# Reading a Three-Helix Binder, One Substitution at a Time

The target is a polymerase beta nucleotidyltransferase domain-containing protein from unclassified Nitrospirota, and the sequence shown may be one domain of it. Proteins of this family typically transfer nucleotides onto a substrate.

Target sequence: MLRTTRRERIKSLAEDFNLDLIILFRMESKGLSCKKNDIDIAVRCNKKECDTHWDRGLVKAMADIFNNSRIALYQINEADPFLLFEIAYDGVPIYEKTQETYAAFQAWALDKFKKAEATLKQAQAMARL

The binder is a minibinder of 67 residues.

Starting binder: SPSVWEQLRAMHQRGEELAEMLKDPSVSEKEKAAARSELQNLETAFSELAKSALKNGNISLEAFEAQ

Structure prediction before any mutation:
């Protein structure tokens, strides 16, 4: 659970980087034998022209907020249907621009996953001809 | 070991490869028959794994299909 101060910092970060969604996922501890754990963070930029170099500044800002230098960022707009579904349904939203943003993302990710599943089913059905 | 989502991705990618083989006129009928059999088994395995993964996620299969 984020403290009130951390929540406010995350909101400011999202506004500064034009994000409408921030999701933590893969929350299980990993690499205890490696002495460090990555924090896996998925983000969605709400503009088409979001710079592909934003990740350096965003990673640094997230590292400061979470007091952890091992931030792994994932851009939702570039994720395949299987990663999208993992983020949407195994993740925890820590920022959404509106109350409905996360639910709309889940519906969209579901649609992408169903379409991927349908292409496999169609291929199998056509092969039976 | 790959995650469930990585396994689903790999199965889907393999299914696409098999579908391409079935469209290729240079692939023998023996090879196409094997590809059809593999594709059928793959679709079944994908469906079962996806159903299982959804049951173990943050949302039930019923809620998933209702959205």
């Amino acid at each position: 659970m984020l403290r009130t101060t951390r929540r406010e910092r995350i909101k400011s970060l999202a506004e500064d980087f034009n994000l409408d969604l921030i999701i933590l996922f893969r929350m299980e501890s990993k690499g205890l034998s490696c002495k460090k754990n990555d924090i896996d963070i998925a983000v969605r930029c709400n503009k088409k022209e979001c710079d592909t170099h934003w990740d350096r500044g965003l990673v640094k800002a997230m590292a400061d907020i979470f007091n952890n230098s091992r931030i792994a960022l994932y851009q939702i707009n570039e994720a395949d249907p299987f990663l999208l579904f993992e983020i949407a349904y195994d993740g925890v939203p820590i920022y959404e621009k509106t109350q409905e943003t996360y639910a709309a993302f889940q519906a969209w990710a579901l649609d992408k996953f169903k379409k991927a599943e349908a292409t496999l089913k169609q291929a199998q059905a056509m092969a039976r001809l | 070991s790959p995650s469930v989502w990585e396994q689903l991705r790999a199965m889907h990618q393999r299914g696409e490869e098999l579908a391409e083989m079935l469209k290729d006129p240079s692939v023998s009928e023996k090879e196409k028959a094997a590809a059809r059999s593999e594709l059928q088994n793959l679709e079944t395995a994908f469906s079962e794994l996806a159903k299982s993964a959804l049951k173990n996620g943050n949302i039930s299969l019923e809620a998933f299909e209702a959205q």

The site is mostly helical. Its nonpolar part includes the target's Phe82, Phe85, Leu110, Phe113 and Leu120, with Tyr89 at one edge and Ala123 and Ala127 further along. Charged residues sit among them: Asp80, Glu86, Asp90, Glu117 and Lys121. The starting binder lays helices 1 and 2 across this surface.

Structures and outcomes alike are computed, each effect coming from a comparison of interface scores on modelled complexes, and nothing here is measured. Each trial makes one substitution in the current lead, the best design so far.

## Trial 1: Trp5→Phe

Trp5, on the binder's helix 1, lies against the target's Phe85 and Glu86 and hydrogen-bonds to Asp90. What would you expect Trp5→Phe to do to the predicted strength of binding, if anything?

Prediction: Strengthen it, by a large margin. The substitution is kept and gives a new current lead. Phe5 gives up the hydrogen bond but still touches Phe85 and Glu86, and now Tyr89 too; the binder's Leu8 also reaches Phe85. The added aromatic contact may help, though the contacts alone don't explain so large a gain.

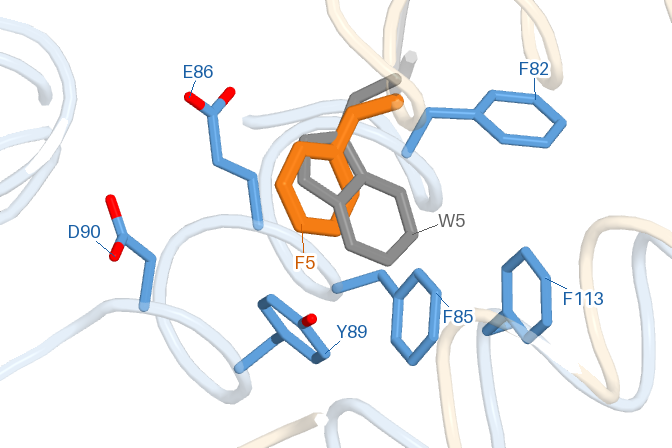
Close-up of Trp5→Phe, with the old side chain in gray, the new one in orange and the target's Phe82, Phe85, Glu86, Tyr89, Asp90 and Phe113 in blue. In every panel, a dashed line is a polar contact in that particular model; the text counts only contacts that most of the models share.

## Trial 2: Leu39→Gln

Leu39, on helix 2 of the binder, sits against the target's Ala123 and Gln124. Rate Leu39→Gln for predicted binding: helps, hurts, or neutral?

Prediction: Hurts, and badly. The current lead stays as it was. The model no longer settles on a dependable arrangement, so no new contacts can be read. A likely reason is that glutamine puts a polar group where a nonpolar side chain had been resting.

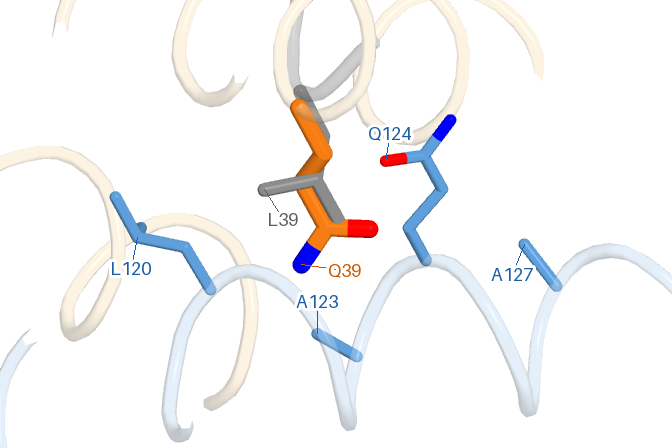
Close-up of Leu39→Gln, with the target's Leu120, Ala123, Gln124 and Ala127.

## Trial 3: Glu16→Met

Glu16, on helix 1, has no lasting contact with the target. Is the Glu16→Met variant predicted to bind the target more strongly?

Prediction: Yes, it appears to bind more strongly, by a plain margin. The substitution joins Phe5 in the current lead. Met16 now rests against the target's Thr119 and Leu120. Probably a long nonpolar side chain suits Leu120 better than a charged one does.

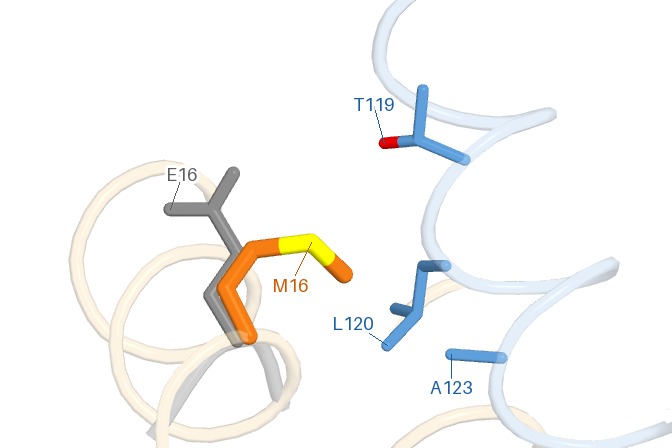
Close-up of Glu16→Met, with the target's Thr119, Leu120 and Ala123.

## Trial 4: Ser47→Thr

Ser47, on helix 2, makes only slight contact with the target's Glu117 and Lys121. Would the Ser47→Thr variant be predicted to bind more tightly or more loosely than the current lead?

Prediction: Neither; it is expected to bind about as well. The current lead is unchanged. Thr47 forms a hydrogen bond to Lys121, but the change is small, and one added polar contact seems to count for little here.

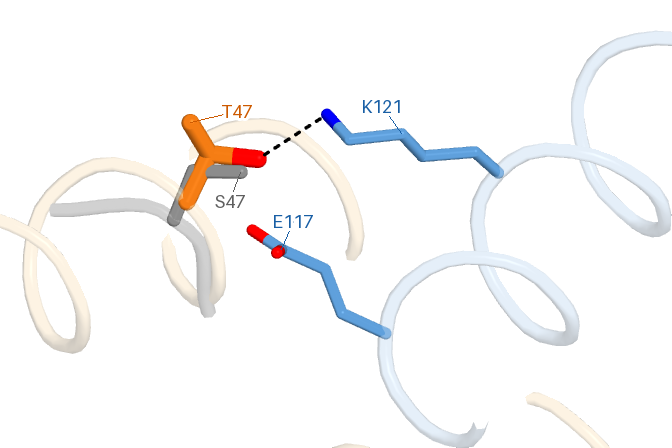
Close-up of Ser47→Thr, with the target's Glu117 and Lys121.

## Trial 5: Arg9→Lys

Arg9, on helix 1, forms a salt bridge with the target's Asp80 and lies along Phe82. Would Arg9→Lys tighten or loosen the predicted grip on the target?

Prediction: Neither, likely. The current lead stands. Lys9 keeps both the salt bridge and the contact with Phe82, which fits the fact that both side chains carry a positive charge.

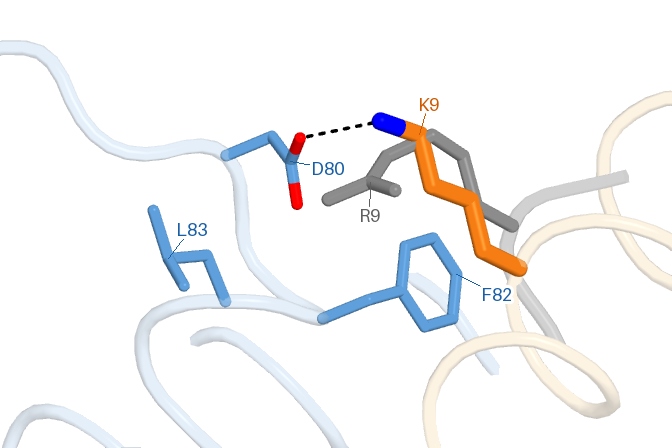
Close-up of Arg9→Lys, with the target's Asp80, Phe82 and Leu83.

## Trial 6: Glu65→Gln

Glu65, on helix 3, has no steady contact with the target. Is Glu65→Gln bad news for the predicted binding of the binder?

Prediction: No, neither good nor bad. The current lead remains. Gln65 makes no steady contact either, so losing the charge probably matters little. Elsewhere, the binder's Gln40 comes to touch the target's Gln124.

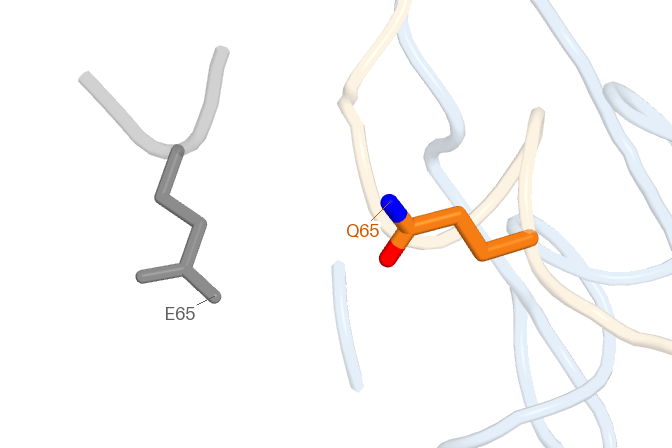
Close-up of Glu65→Gln, with the old binder laid onto the new pose and no target residue close enough to be drawn.

## Trial 7: Phe46→Leu

In the current lead, Phe46 on helix 2 touches four target residues: Phe82, Phe113, Glu117 and Leu120. What would you expect Phe46→Leu to do to the predicted strength of binding, if anything?

Prediction: Weaken it, plainly. The substitution is dropped. Leu46 touches only Glu117. Nearby, His12 loses Ala116, Glu43 loses Gln124, and Leu39 trades Ala123 for Leu120, while Asn58 gains a hydrogen bond to Tyr102. The smaller side chain, lacking a ring, probably cannot cover the same nonpolar surface.

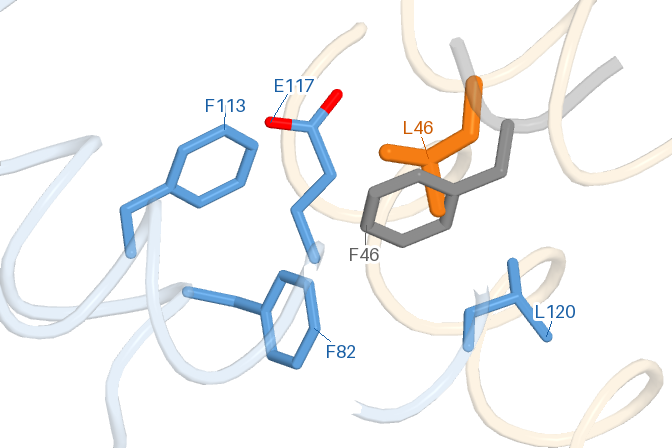
Close-up of Phe46→Leu, with the target's Phe82, Phe113, Glu117 and Leu120.

## Trial 8: Phe5→His

Phe5, on helix 1, now lies against the target's Phe85 and Glu86. Rate Phe5→His for predicted binding: helps, hurts, or neutral?

Prediction: Neutral. Phe5 stays in the current lead. His5 hydrogen-bonds to the target's Arg26 and Glu86 and touches Phe82, Leu83 and Glu86. Around it, Val4 and Ala53 reach Tyr89 and Ala50 reaches Phe85, while His12 loses Ala116. Histidine is also aromatic, and its new polar contacts may offset what phenylalanine offered.

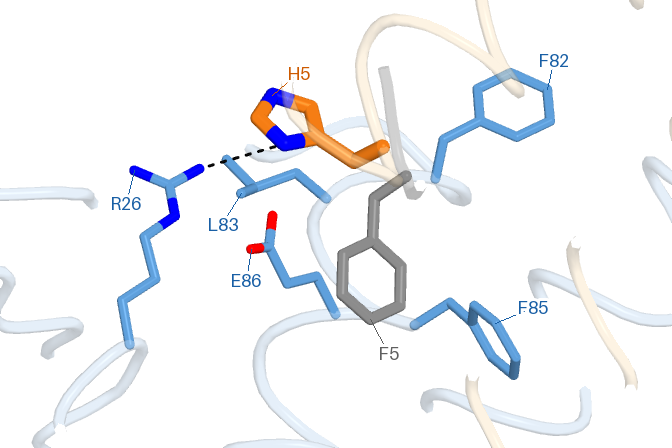
Close-up of Phe5→His, with the target's Arg26, Phe82, Leu83, Phe85 and Glu86.

## Trial 9: Ala53→Leu

Ala53, on helix 2, touches the target's Phe85. Is the Ala53→Leu variant predicted to bind the target more strongly?

Prediction: Yes, it appears to bind more strongly, by a plain margin. The current lead now carries Phe5, Met16 and Leu53. Leu53 touches both Phe85 and Tyr89, and its backbone hydrogen-bonds to Tyr89. Elsewhere, Gln40 meets Gln124 and Glu43 forms a salt bridge with Lys121. The larger nonpolar side chain probably fills the space beside the two rings better.

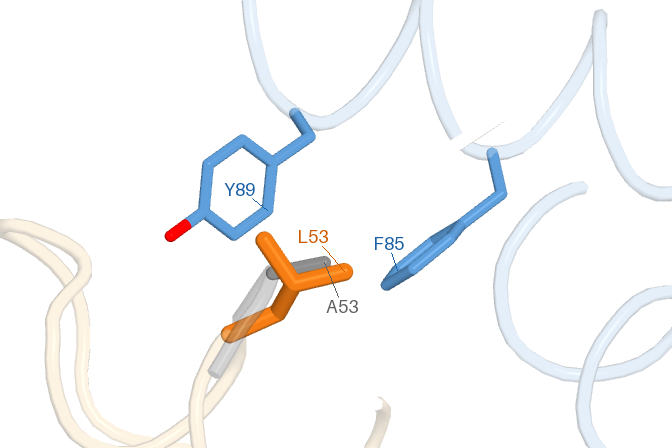
Close-up of Ala53→Leu, with the target's Phe85 and Tyr89.

## Trial 10: Phe64→Ile

Phe64, on helix 3, rests against the target's Leu110. Would the Phe64→Ile variant be predicted to bind more tightly or more loosely than the current lead?

Prediction: Neither; it is expected to bind about as well. The current lead holds. Ile64 touches Gln106, Ala107 and Leu110, and the binder's Leu61 gains Ala88, Tyr89 and Gln106, while Gln40 loses Gln124. The extra contacts bring no clear gain, and nothing in the contacts themselves shows why.

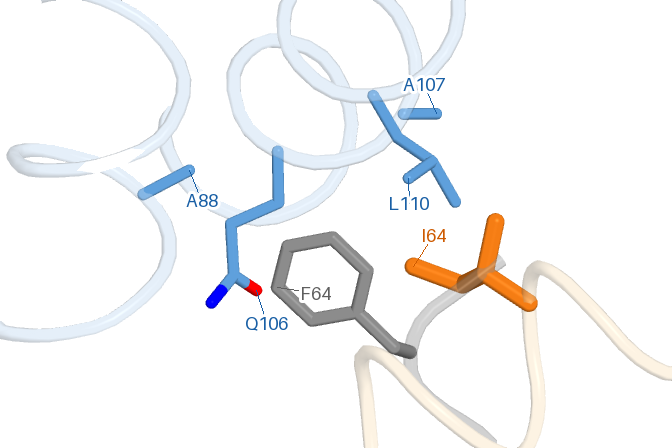
Close-up of Phe64→Ile, with the target's Ala88, Gln106, Ala107 and Leu110.

## Trial 11: Phe5→Trp

With Leu53 in place, Phe5 touches the target's Phe85, Glu86 and Tyr89. Would Phe5→Trp, a return to the starting residue, tighten or loosen the predicted grip?

Prediction: Neither, likely. The current lead keeps Phe5. Trp5 touches the same three residues, although Met16 loses Thr119 and Gln40 loses Gln124. Both side chains are aromatic, and the shared contacts may explain the tie. Trial 1's large difference does not reappear, so the value of this swap seems to depend on the rest of the binder.

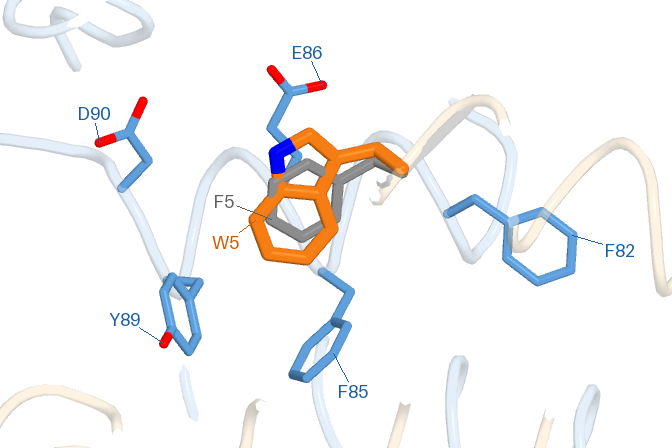
Close-up of Phe5→Trp, with the target's Phe82, Phe85, Glu86, Tyr89 and Asp90.

## Trial 12: Leu61→Glu

Leu61, on helix 3, has no steady contact with the target in the current lead. Is Leu61→Glu bad news for the predicted binding?

Prediction: No, neither good nor bad. The current lead is unchanged. Glu61 forms a salt bridge with the target's Lys114, as opposite charges allow, and Ile59 comes to touch Tyr89. This added charge pair seems to be worth little overall.

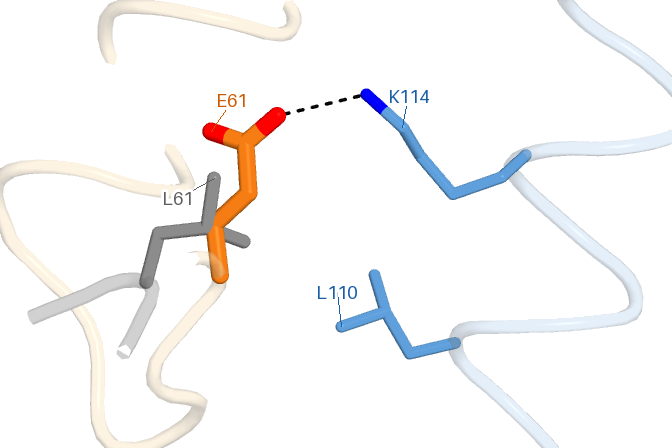
Close-up of Leu61→Glu, with the target's Leu110 and Lys114.

## Trial 13: Phe5→Met

Phe5 still touches the target's Phe85, Glu86 and Tyr89. What would you expect Phe5→Met to do to the predicted strength of binding, if anything?

Prediction: Weaken it, plainly. Phe5 stays. Met5 touches Phe82, Phe85 and Glu86 but not Tyr89. The backbone of Asn56 gains a hydrogen bond to Tyr89, and Glu43 loses its salt bridge with Lys121. Methionine is nonpolar but has no ring, which is a likely reason that it falls short beside Phe85.

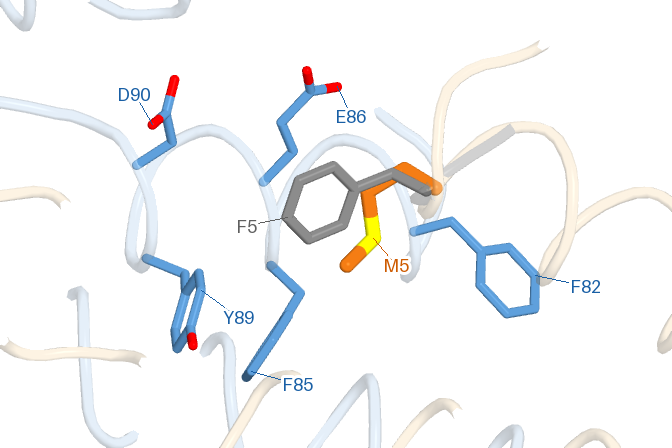
Close-up of Phe5→Met, with the target's Phe82, Phe85, Glu86, Tyr89 and Asp90.

## Trial 14: Phe64→Leu

Phe64, on helix 3, touches the target's Leu110. Rate Phe64→Leu for predicted binding: helps, hurts, or neutral?

Prediction: Neutral. The current lead stands. Leu64 touches Gln106 and Ala107 instead, while Met16 loses Thr119 and Gln40 loses Gln124. One modest nonpolar contact probably stands in for another.

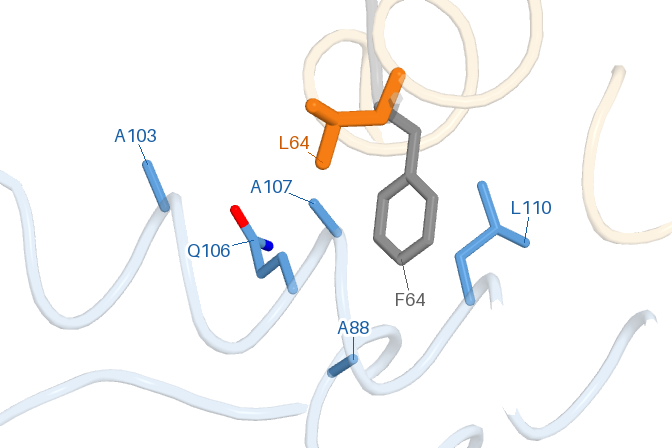
Close-up of Phe64→Leu, with the target's Ala88, Ala103, Gln106, Ala107 and Leu110.

## Trial 15: Leu61→Val

Leu61 has no steady contact with the target. Is the Leu61→Val variant predicted to bind the target more strongly?

Prediction: No, it appears comparable. Leu61 is retained. Val61 makes no steady contact either, so a slightly smaller nonpolar side chain probably changes little at the interface.

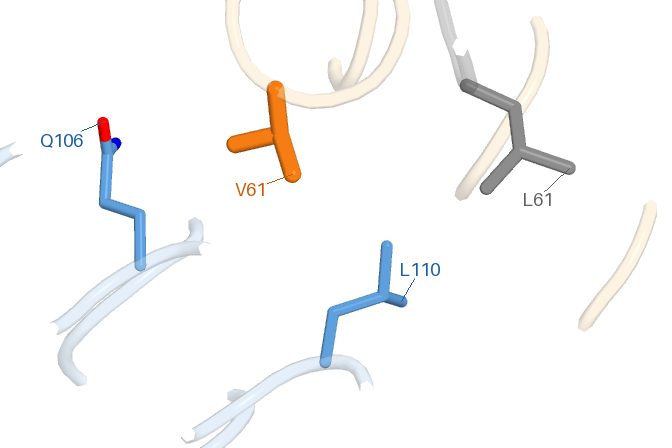
Close-up of Leu61→Val, with the old binder laid onto the new pose and the target's Gln106 and Leu110.

## Trial 16: Phe64→Ser

Phe64 touches only the target's Leu110. Would the Phe64→Ser variant be predicted to bind more tightly or more loosely than the current lead?

Prediction: Neither; it is expected to bind about as well. The current lead keeps Phe64. Ser64 is small and polar and has no steady contact with the target, which suggests that the contact with Leu110 contributes little.

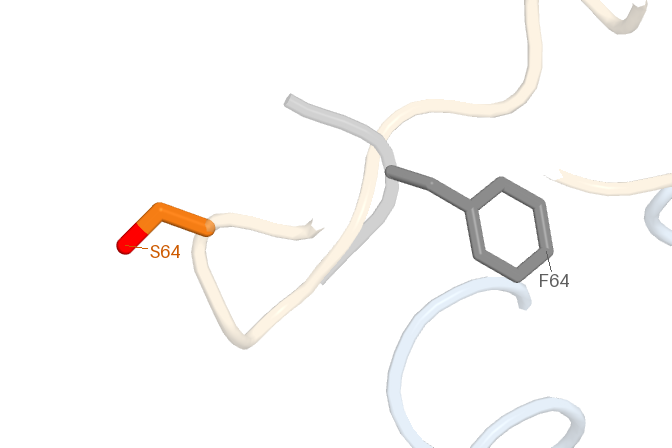
Close-up of Phe64→Ser, with the old binder laid onto the new pose and no target residue close enough to be drawn.

## Trial 17: Leu39→Ile

Leu39, on helix 2, touches the target's Ala123 and Gln124. Would Leu39→Ile tighten or loosen the predicted grip on the target?

Prediction: Neither, likely. Leu39 stays in the current lead. Ile39 keeps Gln124 but not Ala123. The two side chains are equally nonpolar and alike in size, which probably accounts for the tie.

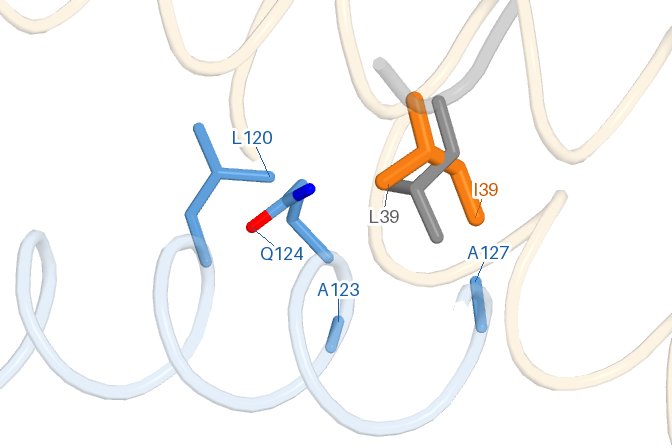
Close-up of Leu39→Ile, with the target's Leu120, Ala123, Gln124 and Ala127.

## Trial 18: Leu53→Phe

Leu53, on helix 2, touches the target's Phe85 and Tyr89, and its backbone hydrogen-bonds to Tyr89. Is Leu53→Phe bad news for the predicted binding?

Prediction: Yes, it's bad news, by a plain margin. Leu53 is kept. Phe53 still touches both rings, but the backbone hydrogen bond is gone. Phe5 trades Tyr89 for Asp90, and Leu54 comes to touch Tyr89. The bulkier ring may disturb its neighbors.

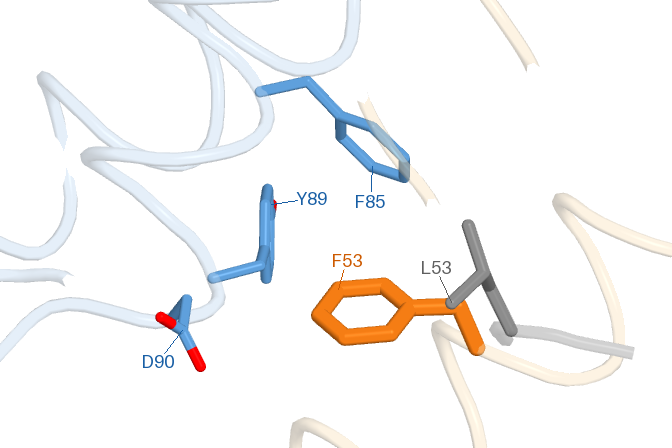
Close-up of Leu53→Phe, with the target's Phe85, Tyr89 and Asp90.

## The best design

The overall best is the current lead after the last trial: the starting binder with Trp5→Phe, Glu16→Met and Ala53→Leu. It is predicted to bind far better than the start, with a confidently modelled interface.

Final binder: SPSVFEQLRAMHQRGMELAEMLKDPSVSEKEKAAARSELQNLETAFSELAKSLLKNGNISLEAFEAQ

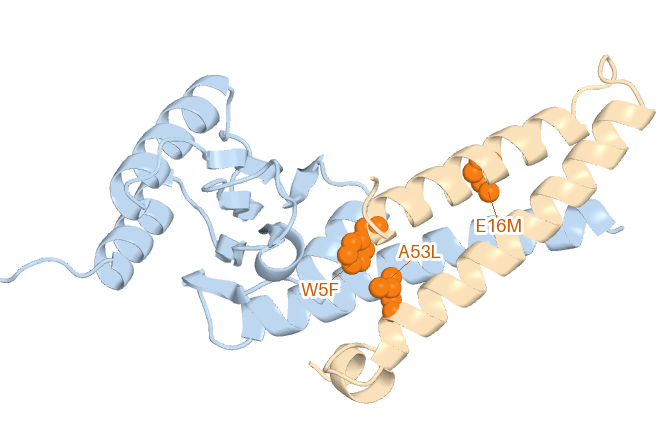
The whole final complex, with the target in pale blue, the binder in pale orange and the side chains that differ from the start as orange spheres.

## What this target wants from a binder

The predictions favor a nonpolar core with charged contacts around it. Near the target's Phe85 and Tyr89, position 5 wants an aromatic side chain: phenylalanine, histidine and tryptophan each hold up in the later trials, and methionine does not. Phenylalanine's large early advantage over tryptophan vanishes once the other substitutions are in, so it is not a fixed rule.

Position 53 beside them favors leucine, with alanine and phenylalanine both predicted to be weaker. Position 46 favors phenylalanine, which spans Phe82, Phe113 and Leu120. Position 39 accepts leucine or isoleucine but not glutamine, and position 16 gains from methionine near Leu120. At position 9, either positive side chain can pair with Asp80.

Helix 3 is forgiving: positions 61, 64 and 65 tolerate every change tried. Leu8 and His12 also hold central contacts, but neither was varied, so their worth is untested.

What to avoid, on these predictions, is a polar side chain at position 39, the loss of the ring at positions 5 or 46, and an oversized ring at position 53. Adding a lone polar contact at the edge, as at positions 47 and 61, is not expected to gain much.